Client: The target is a ribonucleoside-diphosphate reductase from Micromonosporaceae, possibly just one domain: MKIAESAVIRAVPRMRAGYTMEVRLGAETATLTAGALPDGRLGEVALRSGKHGSTLAGLTDAFSTAVTVALGHGAPLGVIAEELRGARFAPSGHTDDHEIATTSSVVDYVARRLTADFPLD

The starting nanobody, numbered sequentially, is: EVQLVESGGGLVQAGGSLRLSCAASGSISSSRTRRWYRQAPGKQRELVASIRSDGITLYVDSVKGRFTISRDNAENTLYLQMNSLKPEDTAVYYCWDNRDIDGKNTYWGQGTQVTVSS

Structure prediction before any mutation:
Amino acid sequence: MKIAESAVIRAVPRMRAGYTMEVRLGAETATLTAGALPDGRLGEVALRSGKHGSTLAGLTDAFSTAVTVALGHGAPLGVIAEELRGARFAPSGHTDDHEIATTSSVVDYVARRLTADFPLD
Amino acid sequence: EVQLVESGGGLVQAGGSLRLSCAASGSISSSRTRRWYRQAPGKQRELVASIRSDGITLYVDSVKGRFTISRDNAENTLYLQMNSLKPEDTAVYYCWDNRDIDGKNTYWGQGTQVTVSS
Repeated sequence: MKIAESAVIRAVPRMRAGYTMEVRLGAETATLTAGALPDGRLGEVALRSGKHGSTLAGLTDAFSTAVTVALGHGAPLGVIAEELRGARFAPSGHTDDHEIATTSSVVDYVARRLTADFPLD
Repeated sequence: EVQLVESGGGLVQAGGSLRLSCAASGSISSSRTRRWYRQAPGKQRELVASIRSDGITLYVDSVKGRFTISRDNAENTLYLQMNSLKPEDTAVYYCWDNRDIDGKNTYWGQGTQVTVSS
């Protein structure tokens, strides 16, 4: 899966740094959009996976909202990621992200990807 | 194990440019994200820019459009090109490297002073 280049996130009033990327996890694909605050810390997450209307799509939408709200209230990424790391559920297994070759769930993948990409506090 | 050495700092007039370098020893090819931080006197250390192993970059708003982070994996070197320098850019600049995905094995350089005068 190719990593999407420089994406602009428009959830906040100013131009935001960040990215949108796609990754294959087992039989599914996922799209991760991550937006940075002016100081470079993570401010917004949009994880999408699964077919429209599916449980996976609904839960990844809800997950994205919950994490973004937590970040907006000052929850440190490091604390969020530690709680999410290791979650086990399908889709899981091999990924096409060469830095994160296997994962136990799309949530575990995102926790690890974001930990690598953004300051933890 | 991994040692990071910054160079290229100095005194420059406002509007000028500097190019910082950070030479790394050890297994640099396994690093995932590399960053520049800075710390002005009496202030907390702050992120300046980061670059992923695949080349995706992120800049804080205060330097966007003026600074460019880049990496040369063959030379184990991280760079920060700083243009249109302002007095508020005065700080000690540190390079940072990450050896694992969970962010627990991180390394800092000793720092290089950048002073921007009016």

Consultant: All structures and binding effects here are computed, not measured, and may be mistaken.

Client: The first round is R52Y. The binder's Arg52, in CDR2, forms a salt bridge with the target's Asp117, close to the target's Arg113. Does this push affinity up or down?

Consultant: Far down, by prediction, with no reliable binding pose. Tyrosine removes the like-charge pairing with Arg113, but losing the salt bridge probably matters more.

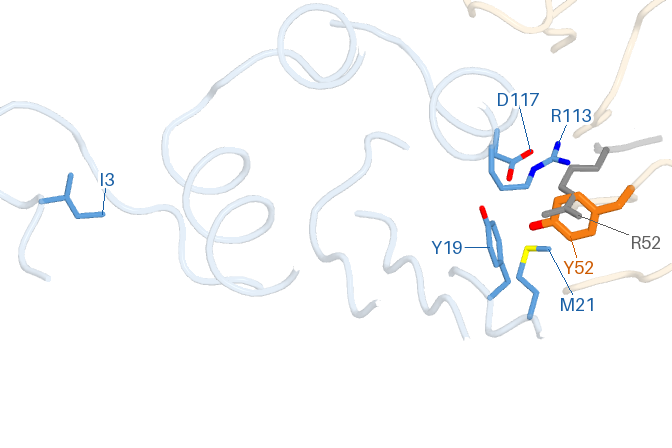
R52Y near the target's Arg113 and Asp117, with the old side chain gray, the new one orange and target residues blue. Throughout, dashed lines are the polar contacts of just the one model drawn; a bond that most other predictions lack is treated as absent in the text.

Client: Take R32H+T33K+R52Y. In CDR1, Arg32 touches the target's Glu99 and Thr33 hydrogen-bonds to its Ala116 backbone. Favourable or unfavourable?

Consultant: Strongly unfavourable in the model, which cannot place the binder convincingly. R52Y does that alone, so the CDR1 edits can't be judged.

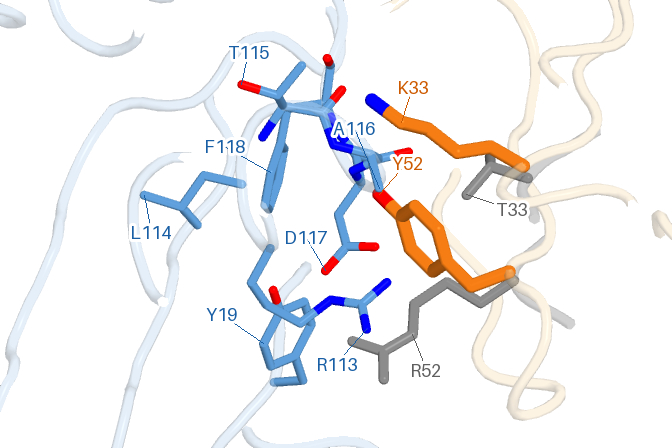
R52Y and T33K, overlaid on the earlier pose, near the target's Ala116 and Asp117.

Client: Does binding get better or worse with R52V, which puts a small branched residue in place of Asp117's partner?

Consultant: Much worse, most likely, and no dependable pose emerges. Valine has neither arginine's reach nor its charge.

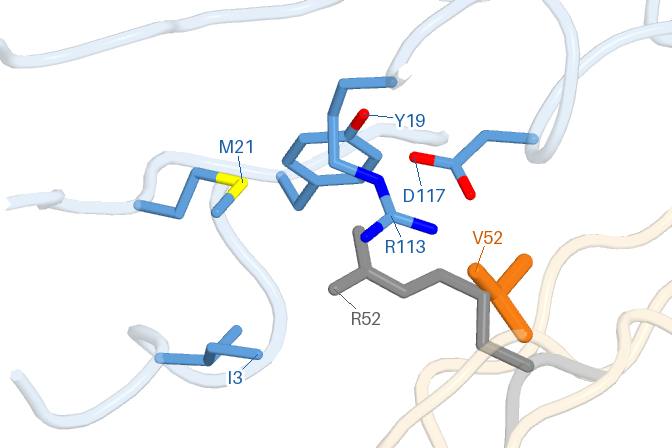
R52V, overlaid on the earlier pose, near the target's Arg113 and Asp117.

Client: And R52M, with a long, flexible side chain facing Asp117: up or down?

Consultant: Sharply down, the prediction says, again without a credible pose. Length alone seems insufficient, since methionine cannot pair with a carboxylate.

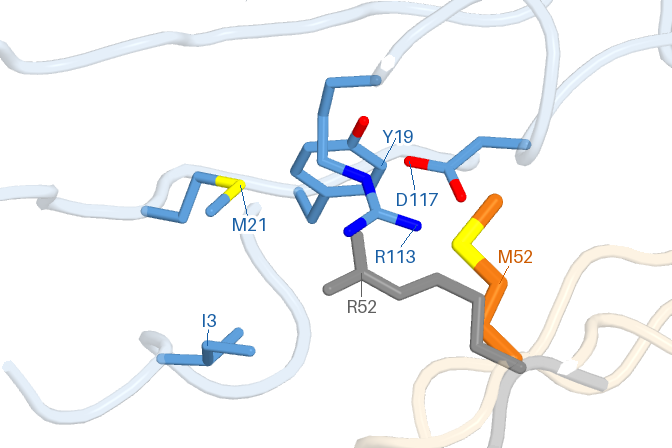
R52M, overlaid on the earlier pose, near the target's Arg113 and Asp117.

Client: Is R52L+S53R+D102S favourable? Besides Arg52, it replaces Ser53, which hydrogen-bonds to the target's Glu99, and CDR3's Asp102, which grazes the target's Arg85 and Thr115.

Consultant: It is predicted to be very unfavourable, leaving the pose uncertain. An arginine next door doesn't rescue this combination. Losing Arg52 could explain it, though the edits aren't separated.

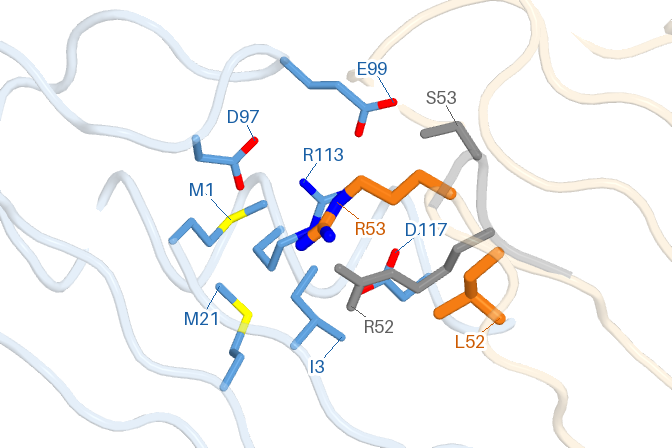
S53R and R52L near the target's Glu99, Arg113 and Asp117.

Client: Is binding better or worse with R52Q, offering Asp117 an amide instead of arginine?

Consultant: Far worse, computationally, with no trustworthy pose. Glutamine can donate hydrogen bonds but is neutral. Every replacement so far points to a need for positive charge here.

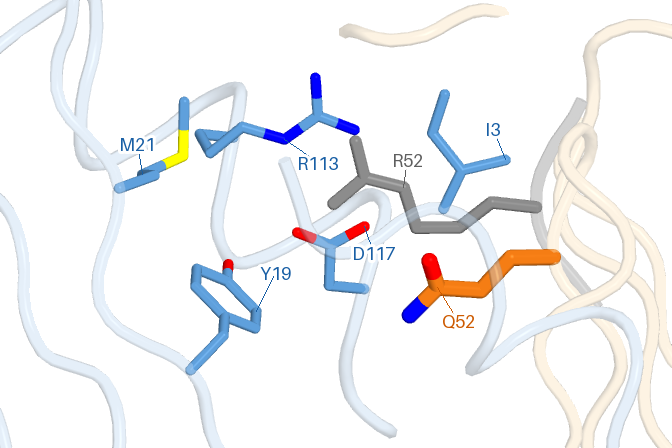
R52Q near the target's Arg113 and Asp117.

Client: Ser50, in CDR2, only brushes the target's Asp117. Which way does S50D move affinity?

Consultant: Steeply down, as modelled, and the binder finds no convincing placement. A second carboxylate probably repels Asp117 and may disturb its bridge to Arg52. The starting design remains the parent sequence.

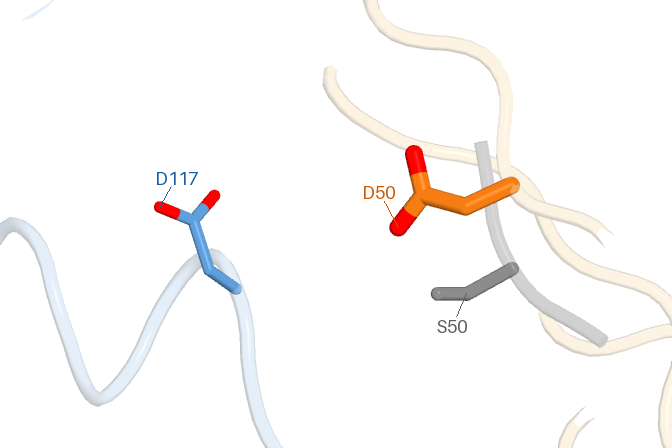
S50D beside the target's Asp117.

Client: Leu58, in CDR2, rests against the target's Ala17 and Phe118. Is L58I favourable or unfavourable?

Consultant: Favourable, by prediction, so it joins the parent sequence. Ile58 keeps Phe118 and touches Gly18 instead of Ala17. Branching nearer the backbone may fit this nonpolar patch better.

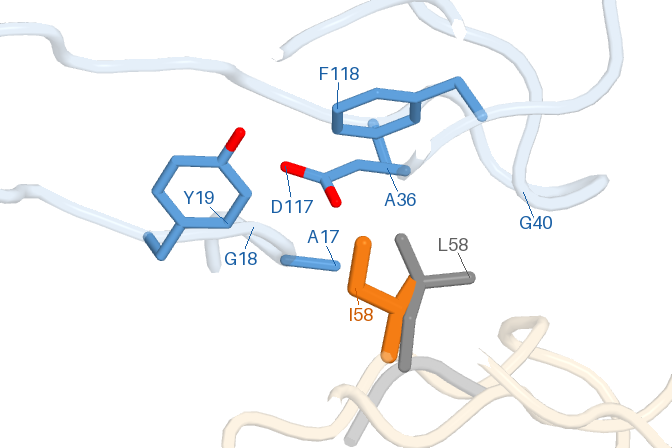
L58I among the target's Ala17, Gly18 and Phe118.

Client: Ile56, also in CDR2, lies against the target's Tyr19. Better or worse with I56W?

Consultant: Most likely neither, so Ile56 stays. Tryptophan keeps Tyr19, reaches Gly18 and Phe118, and hydrogen-bonds to the Gly18 backbone. The contacts don't explain why that brings no predicted gain.

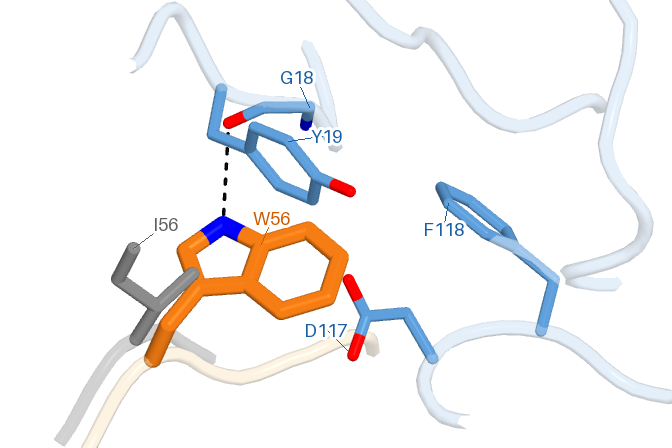
I56W beside the target's Gly18, Tyr19 and Phe118.

Client: In CDR3, Ile101 touches the target's Glu99, Ile100 and Ala116. Does I101L raise or lower affinity?

Consultant: Neither, the model suggests, and it isn't kept. Leucine holds on to Ile100 but trades the others for Arg112, while the binder's Thr33 settles against Ala116. It looks like an even exchange.

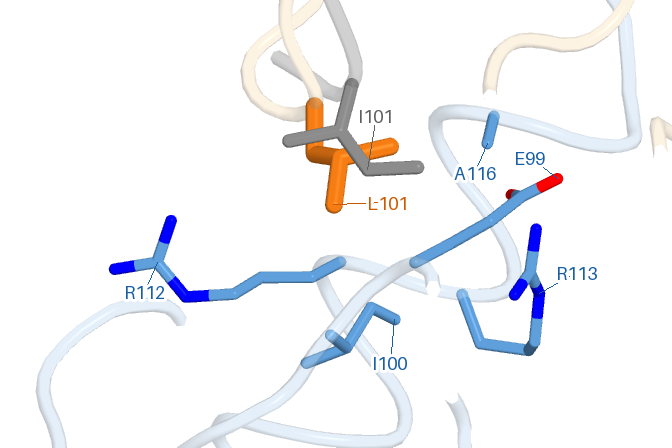
I101L near the target's Ile100, Arg112 and Ala116.

Client: S53D changes the CDR2 serine that hydrogen-bonds to the target's Glu99. Favourable or unfavourable?

Consultant: Unfavourable in the prediction, and it is dropped. The hydrogen bond disappears and two negative charges sit close together, presumably repelling each other.

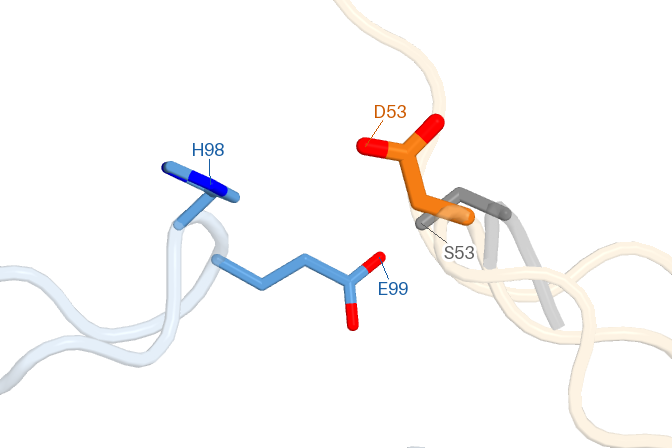
S53D near the target's His98 and Glu99.

Client: In the present parent sequence, Arg32 makes only glancing contact with the target's Glu99. Better or worse with R32L?

Consultant: Better, most likely, and it is carried forward. Leu32 lies more snugly against Glu99, perhaps along its nonpolar stem. The arginine showed no salt bridge, so its charge probably contributed little.

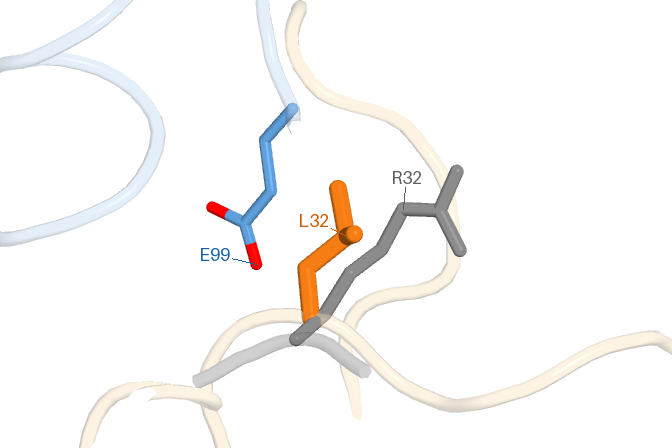
R32L beside the target's Glu99.

Client: Gly103, in CDR3, just skims the target's Thr115. Does G103L send affinity up or down?

Consultant: Neither direction, by prediction, so the parent sequence stands. Leucine meets the target's Thr115 and Leu120, and the binder's Arg35 gains a hydrogen bond to the Ala116 backbone. Losing glycine's flexibility might offset those gains.

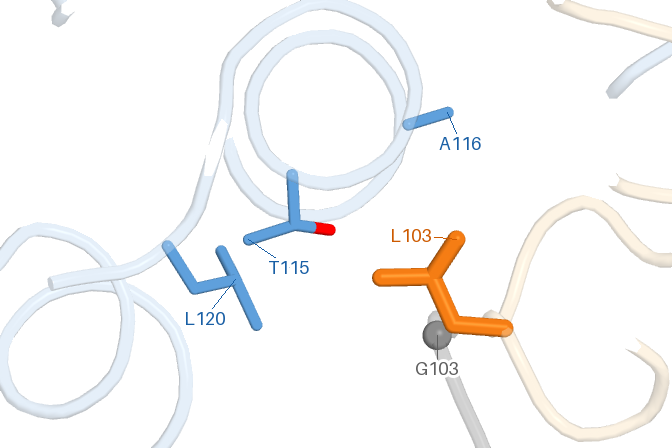
G103L near the target's Thr115, Ala116 and Leu120.

Client: Consider T33V+N98L+G103L. Thr33 hydrogen-bonds to the target's Ala116 backbone, CDR3's Asn98 scarcely reaches Ala116, and Gly103 skims Thr115. Favourable or unfavourable?

Consultant: Favourable, as computed, and all three enter the parent sequence. Val33 and Leu98 both nestle against Ala116, Leu103 meets Thr115 and Leu120, and Arg35 again bonds to the Ala116 backbone. Nonpolar cover for that helical alanine plausibly helps, with Arg35 making up for threonine's lost bond. G103L alone looks neutral, so the gain seems to need at least one of the others, but we can't say which.

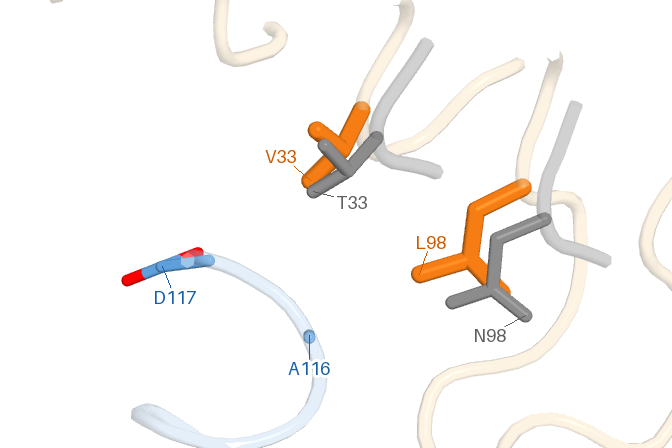
T33V and N98L near the target's Ala116 and Asp117.

Client: Leu32 leans on the target's Glu99. Is binding better or worse with L32Y?

Consultant: Probably neither, so leucine stays. Tyrosine also lies against Glu99, while the binder's Arg35 loses its hydrogen bond to the target's Phe118 backbone. Either uncharged side chain seems to suit position 32.

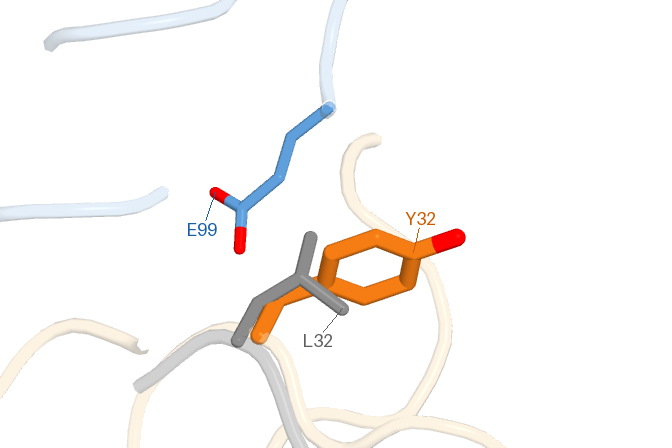
L32Y beside the target's Glu99.

Client: What about S50R+S53D+I101V? Ser50 brushes the target's Asp117, Ser53 bonds to Glu99, and Ile101 touches Ile100 and Ala116. Up or down?

Consultant: Far down in the prediction, with no reliable pose, so none is kept. S53D is a predicted setback alone, though a smaller one. Arg50 might crowd Arg52, and valine might lose contact, but neither is isolated.

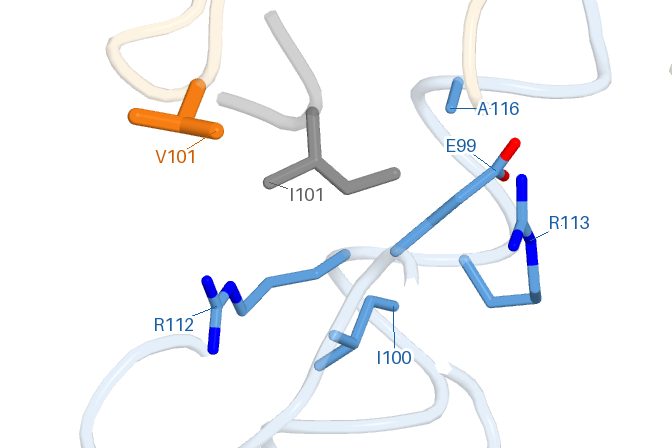
I101V, overlaid on the earlier pose, near the target's Ile100 and Ala116.

Client: Which design comes out best overall?

Consultant: The one carrying R32L+T33V+L58I+N98L+G103L, with a confidently modelled interface and far better predicted binding than the start: EVQLVESGGGLVQAGGSLRLSCAASGSISSSLVRRWYRQAPGKQRELVASIRSDGITIYVDSVKGRFTISRDNAENTLYLQMNSLKPEDTAVYYCWDLRDIDLKNTYWGQGTQVTVSS

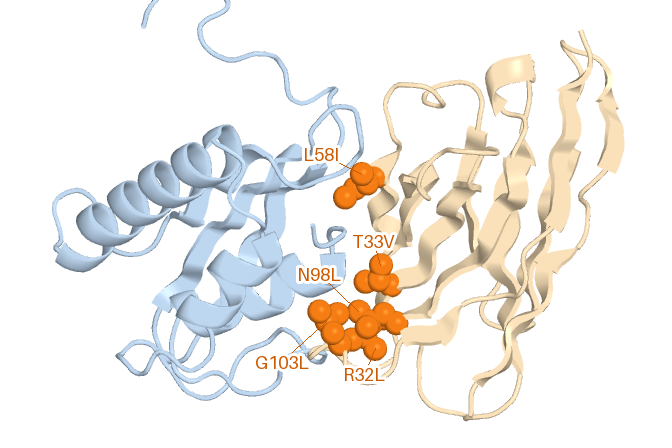
The final complex, with the target pale blue, the binder pale orange and the changed side chains as orange spheres.

Client: So what does this target want from a binder?

Consultant: Above all, the predictions favour Arg52 paired with the target's Asp117, with a small, neutral Ser50 nearby. They favour a hydrogen-bond donor, Ser53, facing the target's Glu99, with leucine or tyrosine at binder position 32.

Around these, they favour nonpolar side chains: Ile58 against the target's Phe118, Ile56 against Tyr19, Ile101 against Ile100, and, as a group, Val33, Leu98 and Leu103 over Ala116, Thr115 and Leu120.

The best model also has the binder's Arg35 bonding to the Ala116 and Phe118 backbones, and its Asp102 forming salt bridges with Arg85 and Arg112. Framework residues Leu47, Val60 and Asp61 meet the target's Pro38–Gly40 loop. None of these is tested alone.

The predictions argue against uncharged replacements for Arg52 and against acidic residues at binder positions 50 and 53. Extra bulk alone at 56 or 103 adds contacts without any expected gain in binding.